# Antibody variants against an HTH IS408-type domain-containing protein

The target was an HTH IS408-type domain-containing protein from Bacillota.

Target sequence (residues cited without a prefix): MTKYREILRLHSLGFTQRNIMQSCGVAQKTVVRVLRRANELTITWPLDETITDAVLEGMMFPKADKDISTKRKPDFVYIHKELLKK

Starting Fv (heavy chain H: and light chain L:, each numbered sequentially): VH: QVQLKESGPDLVQPSQTLSLTCTVSGFSSPKPLDHWVRQPPGKGLEWVGTLFLNGYTIYNSALKSRLSISRDTSKNQVFLKLSSLETEDTAMYYCTRSEVVFGEIEGLEYWGQGTSVTVSS VL: DIQMTQTTSSLSASLGDRVTFSCRASQDIDDDVNWYQQKPDGTVKLLIFYASNLESGVPSRFSGSGSGTDYSLTIANLEQEDFATYFCQQGFSALLTFGSGTKLEIK

Modelled complex:
Amino acid sequence: MTKYREILRLHSLGFTQRNIMQSCGVAQKTVVRVLRRANELTITWPLDETITDAVLEGMMFPKADKDISTKRKPDFVYIHKELLKK
Amino acid sequence: QVQLKESGPDLVQPSQTLSLTCTVSGFSSPKPLDHWVRQPPGKGLEWVGTLFLNGYTIYNSALKSRLSISRDTSKNQVFLKLSSLETEDTAMYYCTRSEVVFGEIEGLEYWGQGTSVTVSS
Amino acid sequence: DIQMTQTTSSLSASLGDRVTFSCRASQDIDDDVNWYQQKPDGTVKLLIFYASNLESGVPSRFSGSGSGTDYSLTIANLEQEDFATYFCQQGFSALLTFGSGTKLEIK
Repeated sequence: MTKYREILRLHSLGFTQRNIMQSCGVAQKTVVRVLRRANELTITWPLDETITDAVLEGMMFPKADKDISTKRKPDFVYIHKELLKK
Repeated sequence: QVQLKESGPDLVQPSQTLSLTCTVSGFSSPKPLDHWVRQPPGKGLEWVGTLFLNGYTIYNSALKSRLSISRDTSKNQVFLKLSSLETEDTAMYYCTRSEVVFGEIEGLEYWGQGTSVTVSS
Repeated sequence: DIQMTQTTSSLSASLGDRVTFSCRASQDIDDDVNWYQQKPDGTVKLLIFYASNLESGVPSRFSGSGSGTDYSLTIANLEQEDFATYFCQQGFSALLTFGSGTKLEIK
């Protein structure tokens, strides 16, 4: 599991993308992808403890967006809206 | 324009604690990192430590047991304390600043003029 | 810690010359190298960041190049104010390190 929380935490401290890459054991492209996606969703540190790495993965990088015809992916949309309220 | 100015004693004795202040003036972007860099006489630049956002610090491995860097944001001041001084701590001390944008910095962008410190018995 | 090596301690050159400064890292630093100028009065300024990007306000006669472990700073058409000491510094690690510096002296 990608360390989404740790990436966001280190970024909030002012660590560079390369510092985060090395500390979290991920490629720089991954760090950039996570930071951009968090910025798009207005996800900022600090995060409540209930927003785990698994929750963040589902929010930021949902597995499938091709079947929007069901129009029922409320868990991701709902979670995103709740984070914006914080 | 961001400006940095170091101040503190120019002569201190071995075993004492060095206390330096960096006063920051001018407009700065919202995410500053503050660094201390020193230069012993006739030698090159040596990074001392970095003060990150929220007071987190990373120090030069050789100095970390004697080193403390902190900030008073209300006074726009950054502090260096180096304890158990040795004559080898004689150097010009610089404060410098980087500004973080989207996890990127452009090196040590802003430099103070430096302050000379002599450690002599 | 990542070591930065500048093997040449001094260079001599004349006004109008082109000079190149070398810097070698003890490991691949993925272009995360910065170059600084220190004037004789002790004033330091950033010239080049991230191997090849020119800092704002720095004349275009300065340029940086390199990759992996080997990096260079070049000054074309030397001017009087360019006679100074030049340092490389890696930012790949949060533990920052400088090269020992190369002094540029007038011939």

All structures and binding effects described here were computed, and only experiments could confirm them.

## CDR-H3 and CDR-L1 at Gln17 and Arg18

The first variant combined H:Gly103→Pro with L:Asp32→Leu. The glycine had formed a backbone-to-backbone hydrogen bond with target Gln17, while the aspartate lay against Arg18 in a salt bridge. The pair was disfavored by the calculation, and the starting design remained the parent. No reliable binding mode emerged. Proline restricts the backbone and lacks an amide hydrogen, and leucine cannot pair with a positive charge, so either mutation could have been responsible.

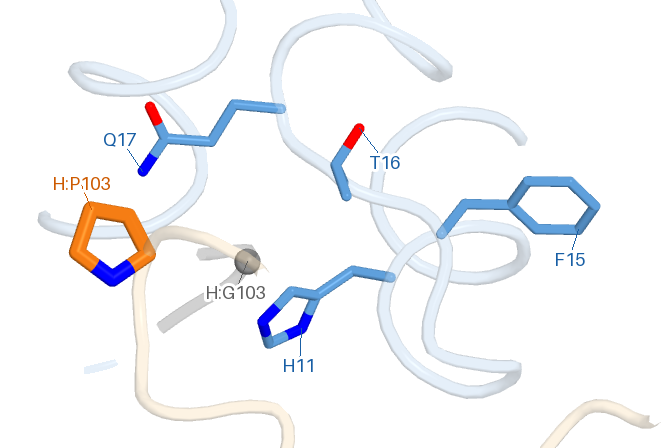
H:Gly103→Pro on the parent's pose near His11, Phe15, Thr16 and Gln17, with the old residue in gray, the new in orange and the target in blue. In every panel, a dashed line is a polar contact in that particular model; the description keeps to bonds found in a majority of the models.

## Aromatic residues of CDR-H2 and CDR-H3

H:Tyr56→His changed a ring that rested on target Leu13 and Phe15. It was predicted to weaken binding, and the complex could not be modelled with certainty. The smaller, more polar imidazole may have covered these hydrophobic residues less well.

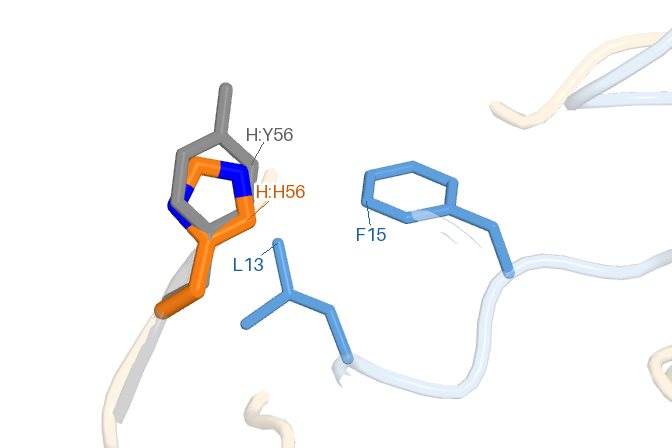
H:Tyr56→His overlaid on the parent's pose beside Leu13 and Phe15.

H:Phe102→Tyr added a hydroxyl to a residue that contacted Leu35 and Arg36 on a target helix and hydrogen-bonded to Gln17 through its backbone. This variant came out behind in the prediction. Its placement was uncertain, but the hydroxyl may have been hard to accommodate against the helix.

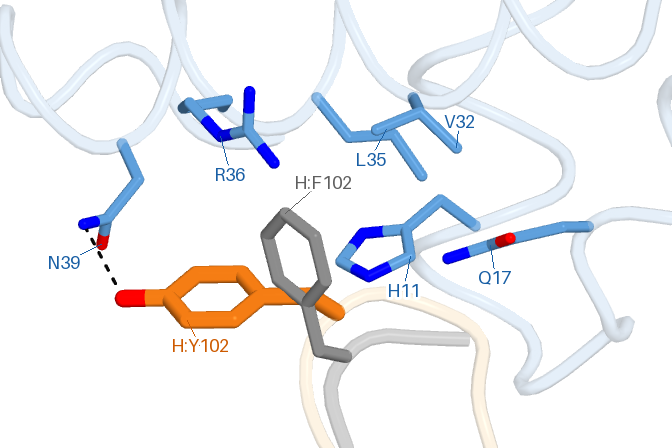
H:Phe102→Tyr with His11, Gln17, Val32, Leu35, Arg36 and Asn39.

H:Tyr56→Phe removed the hydroxyl from the ring on Leu13 and Phe15. The calculation disfavored it and gave no dependable pose. Because both histidine and phenylalanine fell short, the position appeared to need the whole tyrosine side chain, although the parent's contacts revealed no role for the hydroxyl.

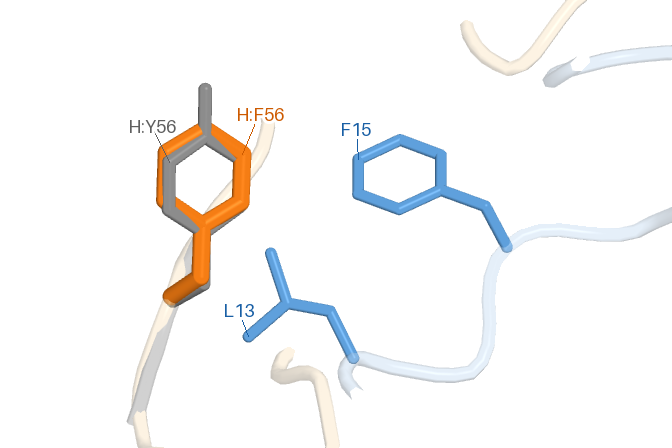
H:Tyr56→Phe next to Leu13 and Phe15.

## CDR-H2 and CDR-L3 along Phe15 to Gln22

The next variant paired H:Ile58→Val with L:Phe92→Ile. The isoleucine had touched target Phe15, and the phenylalanine had lain against Met21 and Gln22, with a backbone hydrogen bond to Gln22. Together the mutations were predicted to strengthen binding greatly, and this variant became the parent.

H:Val58 still reached Phe15. L:Ile92 kept the packing against Met21 and Gln22, added Arg18, and directed its backbone hydrogen bond to Asn19 instead. The backbone of L:Gly91 also bonded to Asn19, while L:Asp30 lost its packing against Arg18. The smaller, branched side chain may have let CDR-L3 settle more closely on this helix, but neither mutation was tested alone.

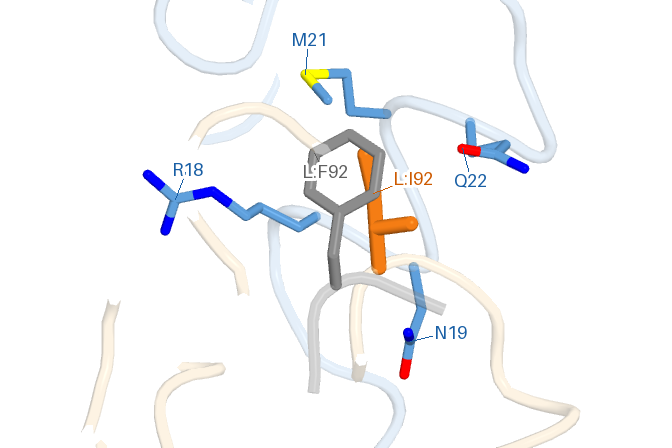
L:Phe92→Ile among Arg18, Asn19, Met21 and Gln22.

## Contacts around Leu13 and Gly14

H:Leu53→His altered a residue that sat against target Leu13 and Gly14 and shared a backbone hydrogen bond with Leu13. It was predicted to be highly damaging, and no well-defined complex was obtained. A flat, polar ring probably fitted this nonpolar spot poorly and may have displaced the backbone bond.

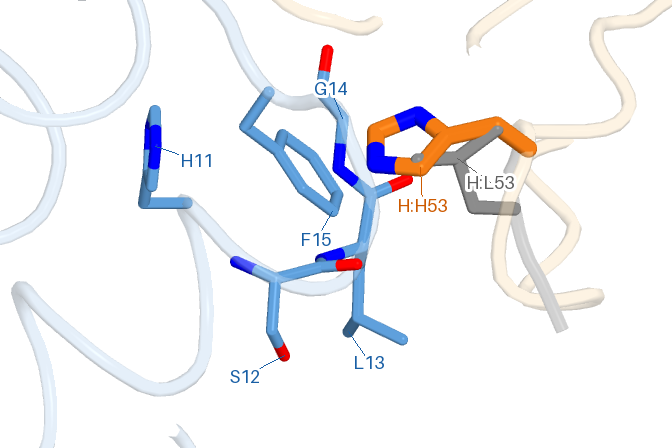
H:Leu53→His superposed on the parent's pose at His11, Ser12, Leu13, Gly14 and Phe15.

H:Leu33→Ser was tested with L:Ile92→Leu. The leucine had covered target Gly14, while the isoleucine contacted Arg18, Met21 and Gln22 and bonded to Asn19 through its backbone. The variant came out far behind in the prediction, with its docking unresolved. Serine could have left a gap over Gly14, or leucine's different branching could have unsettled CDR-L3; the two effects were not separable.

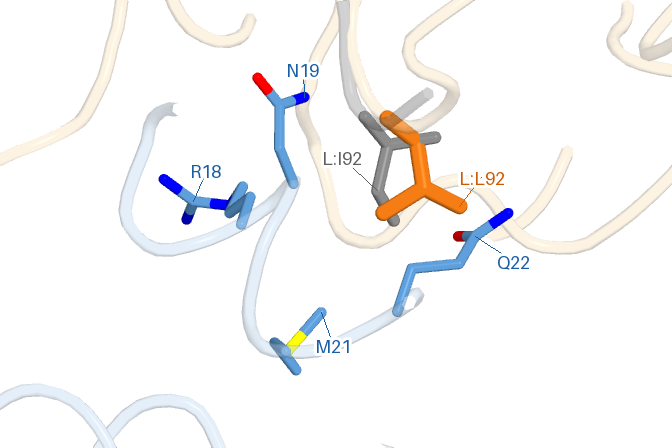
L:Ile92→Leu on the parent's pose with Arg18, Asn19, Met21 and Gln22.

H:Tyr56→His was then introduced into the current parent, where the tyrosine still lay on Leu13 and Phe15. The calculation strongly disfavored it and again found no trustworthy arrangement. The preference for tyrosine thus held in both backgrounds, consistent with a need for its full side chain.

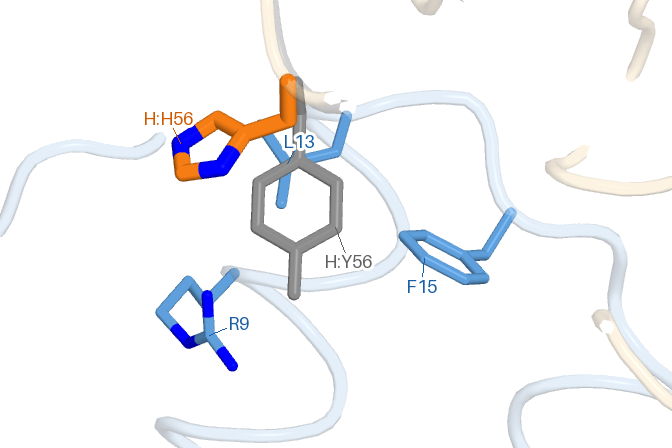
H:Tyr56→His laid onto the parent's pose near Arg9, Leu13 and Phe15.

## Loop positions in CDR-H1 and CDR-H2

H:Ser29→Pro changed a CDR-H1 residue with no persistent target contact. It was predicted to weaken binding substantially. The proline made no lasting contact either, but the antibody shifted on the target. Local contacts did not explain the result; proline may have reshaped the loop that carries H:Leu33.

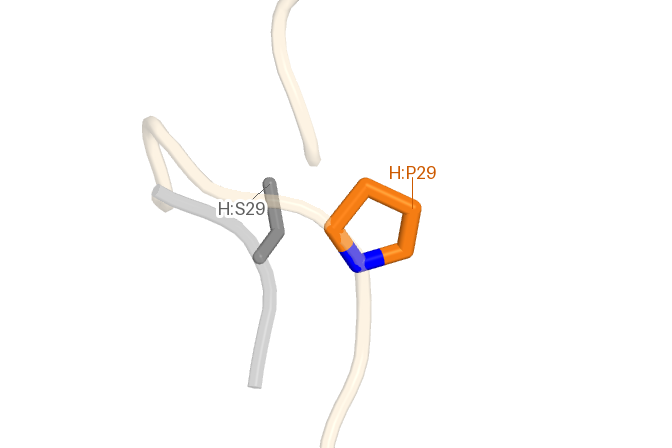
H:Ser29→Pro with the parent superposed on the variant's pose and no target residue close enough to draw.

H:Gly55→Asp, in CDR-H2, likewise involved a residue without stable contact. It was predicted to be advantageous and was carried forward. The aspartate did not engage the target, and the only contact gained was on the other chain, where L:Tyr50 packed against Arg18. An effect on loop conformation or a long-range attraction to the positively charged target was possible, but the contacts established neither.

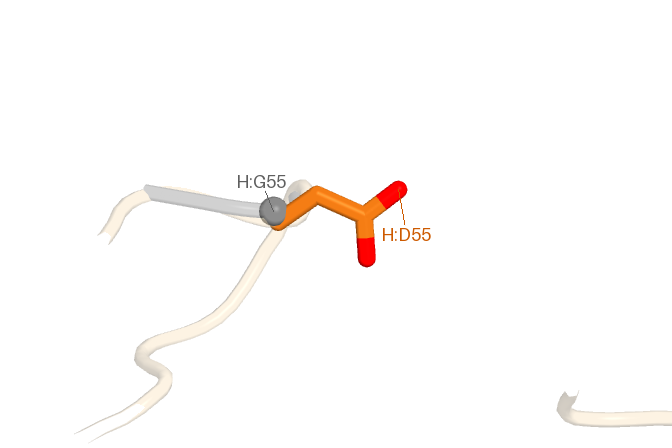
H:Gly55→Asp, with no target residue near enough to be shown.

## Heavy-chain packing over Gly14

H:Phe52→Glu was combined with H:Val100→Tyr. The phenylalanine had spanned target Leu13, Gly14 and Phe15, and the valine also touched Gly14. This combination was strongly disfavored by the calculation, which yielded no credible binding geometry. Placing a carboxylate on a nonpolar patch was probably costly, and tyrosine may have been too bulky for the valine's space. Either could have accounted for the loss.

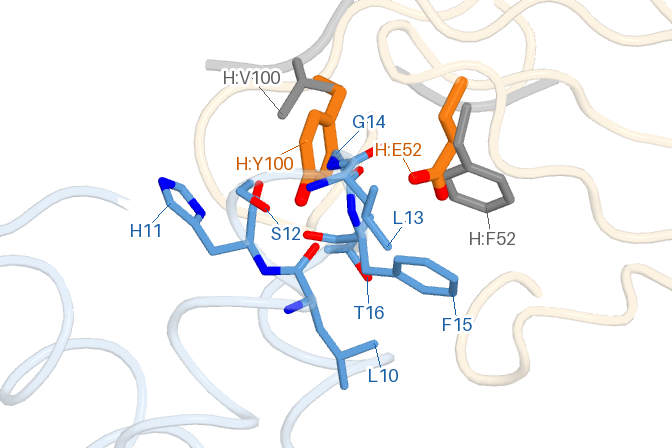
H:Phe52→Glu and H:Val100→Tyr overlaid on the parent's pose beside the target segment from Leu10 to Thr16.

## The light chain along Arg18 to Gln22

L:Ser93→Ile enlarged a CDR-L3 residue that only grazed target Asn19. The mutation was predicted to be severely damaging, even though the isoleucine gained packing against Gln22. A bulky hydrophobic group may have suited this polar surface poorly or disturbed the neighboring backbone bonds to Asn19.

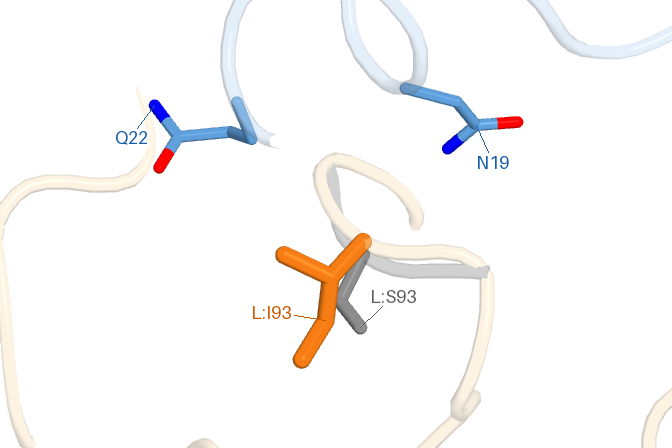
L:Ser93→Ile near Asn19 and Gln22, with the parent superposed on the variant's pose.

L:Tyr50→Gln and L:Asn53→Lys were made together in CDR-L2. The tyrosine had both hydrogen-bonded to and packed against target Arg18, whereas the asparagine had no regular partner. The variant came out ahead in the prediction and became the parent. L:Gln50 made only marginal contact with Arg18, and L:Lys53 had no steady interaction with the target. The contacts therefore did not explain the gain, though they suggested that the tyrosine's interactions were dispensable.

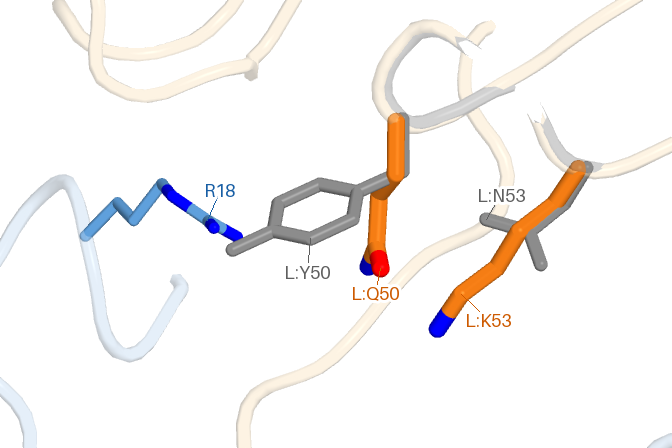
L:Tyr50→Gln and L:Asn53→Lys near Arg18, with the parent superposed on the variant's pose.

## CDR-H2 and CDR-L2 at Ser12 and Arg18

H:Asn54→Arg was paired with the reversion L:Gln50→Tyr. The asparagine had only brushed target Ser12 and Leu13, as the glutamine had Arg18. The pair was predicted to be tolerated, with essentially no change, and the parent was retained.

H:Arg54 hydrogen-bonded to both the backbone and side chain of Ser12 and packed against Ser12 and Leu13, while H:Val58 regained a contact with Phe15 that had lapsed in the parent. The restored tyrosine did not recover its hydrogen bond to Arg18. The cost of ordering a flexible arginine may have offset its new bonds, or the two mutations may have cancelled each other.

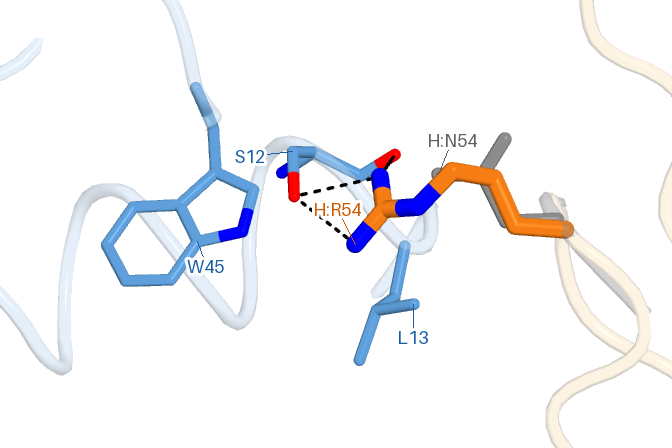
H:Asn54→Arg with Ser12, Leu13 and Trp45.

## CDR-H3 at Gln17

H:Gly103→Ser was combined with H:Glu106→Ala. The glycine had made the backbone hydrogen bond to target Gln17, and the glutamate had no consistent contact. The variant was predicted to weaken binding and was not kept.

H:Ser103 preserved the backbone bond, packed against Gln17 and added a hydrogen bond to His11. However, H:Phe102 lost contact with Leu35 and Arg36, and H:Glu104 no longer rested on Gln17. A side chain at H:103 may have distorted the loop, which would also fit the proline variant, but both substitutions were accompanied by a second mutation.

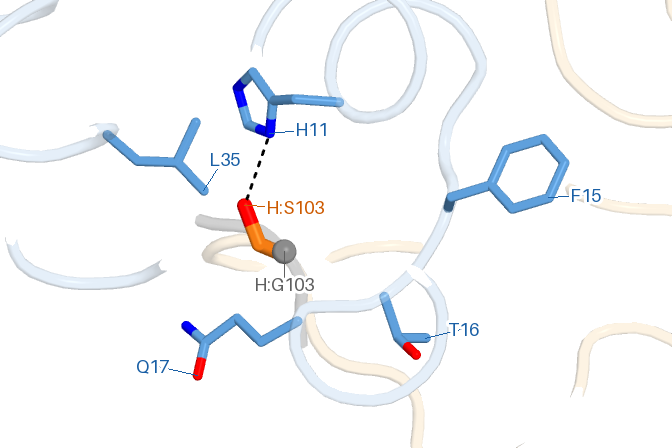
H:Gly103→Ser among His11, Phe15, Thr16, Gln17 and Leu35.

## The interface as a whole

The best design carried H:Gly55→Asp, H:Ile58→Val, L:Tyr50→Gln, L:Asn53→Lys and L:Phe92→Ile. It came out far ahead of the starting design in the prediction, and its interface was modelled with confidence.

Final sequence: VH: QVQLKESGPDLVQPSQTLSLTCTVSGFSSPKPLDHWVRQPPGKGLEWVGTLFLNDYTVYNSALKSRLSISRDTSKNQVFLKLSSLETEDTAMYYCTRSEVVFGEIEGLEYWGQGTSVTVSS VL: DIQMTQTTSSLSASLGDRVTFSCRASQDIDDDVNWYQQKPDGTVKLLIFQASKLESGVPSRFSGSGSGTDYSLTIANLEQEDFATYFCQQGISALLTFGSGTKLEIK

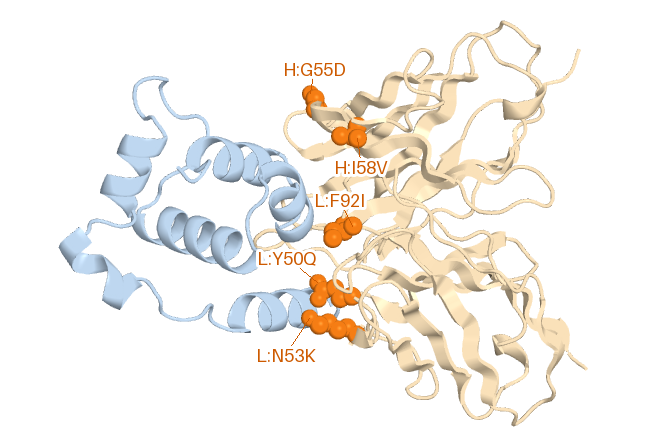
The final complex, with the target in pale blue, the antibody in pale orange and the side chains that differ from the start as orange spheres.

The predictions favored hydrophobic and aromatic cover over target Leu13, Gly14 and Phe15, supplied by H:Leu33, H:Phe52, H:Leu53, H:Tyr56 and H:Val100, with L:Ala94 also touching Phe15. Tyrosine was specifically preferred at H:56 and leucine at H:53, whose backbone bonded to Leu13. In CDR-H3, the favored arrangement had phenylalanine at H:102 against Leu35 and Arg36 and glycine at H:103, both bonding to Gln17 through the backbone. H:Glu104 and H:Ile105 packed against Gln17 and Thr16, respectively.

On the light chain, the favored design placed acidic residues beside Arg18, with L:Asp30 forming a salt bridge and L:Asp32 packing against it. A branched aliphatic residue, L:Ile92, lay on Arg18, Met21 and Gln22, and the backbones of L:91 and L:92 bonded to Asn19. Small, polar serine was preferred at L:93, and aspartate at H:55 helped without direct contact.

The predictions argued against polar or charged replacements over the Leu13 to Phe15 patch, tyrosine at H:102, proline at H:29, a bulky hydrophobic residue at L:93 and, less certainly, any side chain at H:103. Extra contacts alone were not enough to improve predicted binding, and appeared least useful when established ones were lost.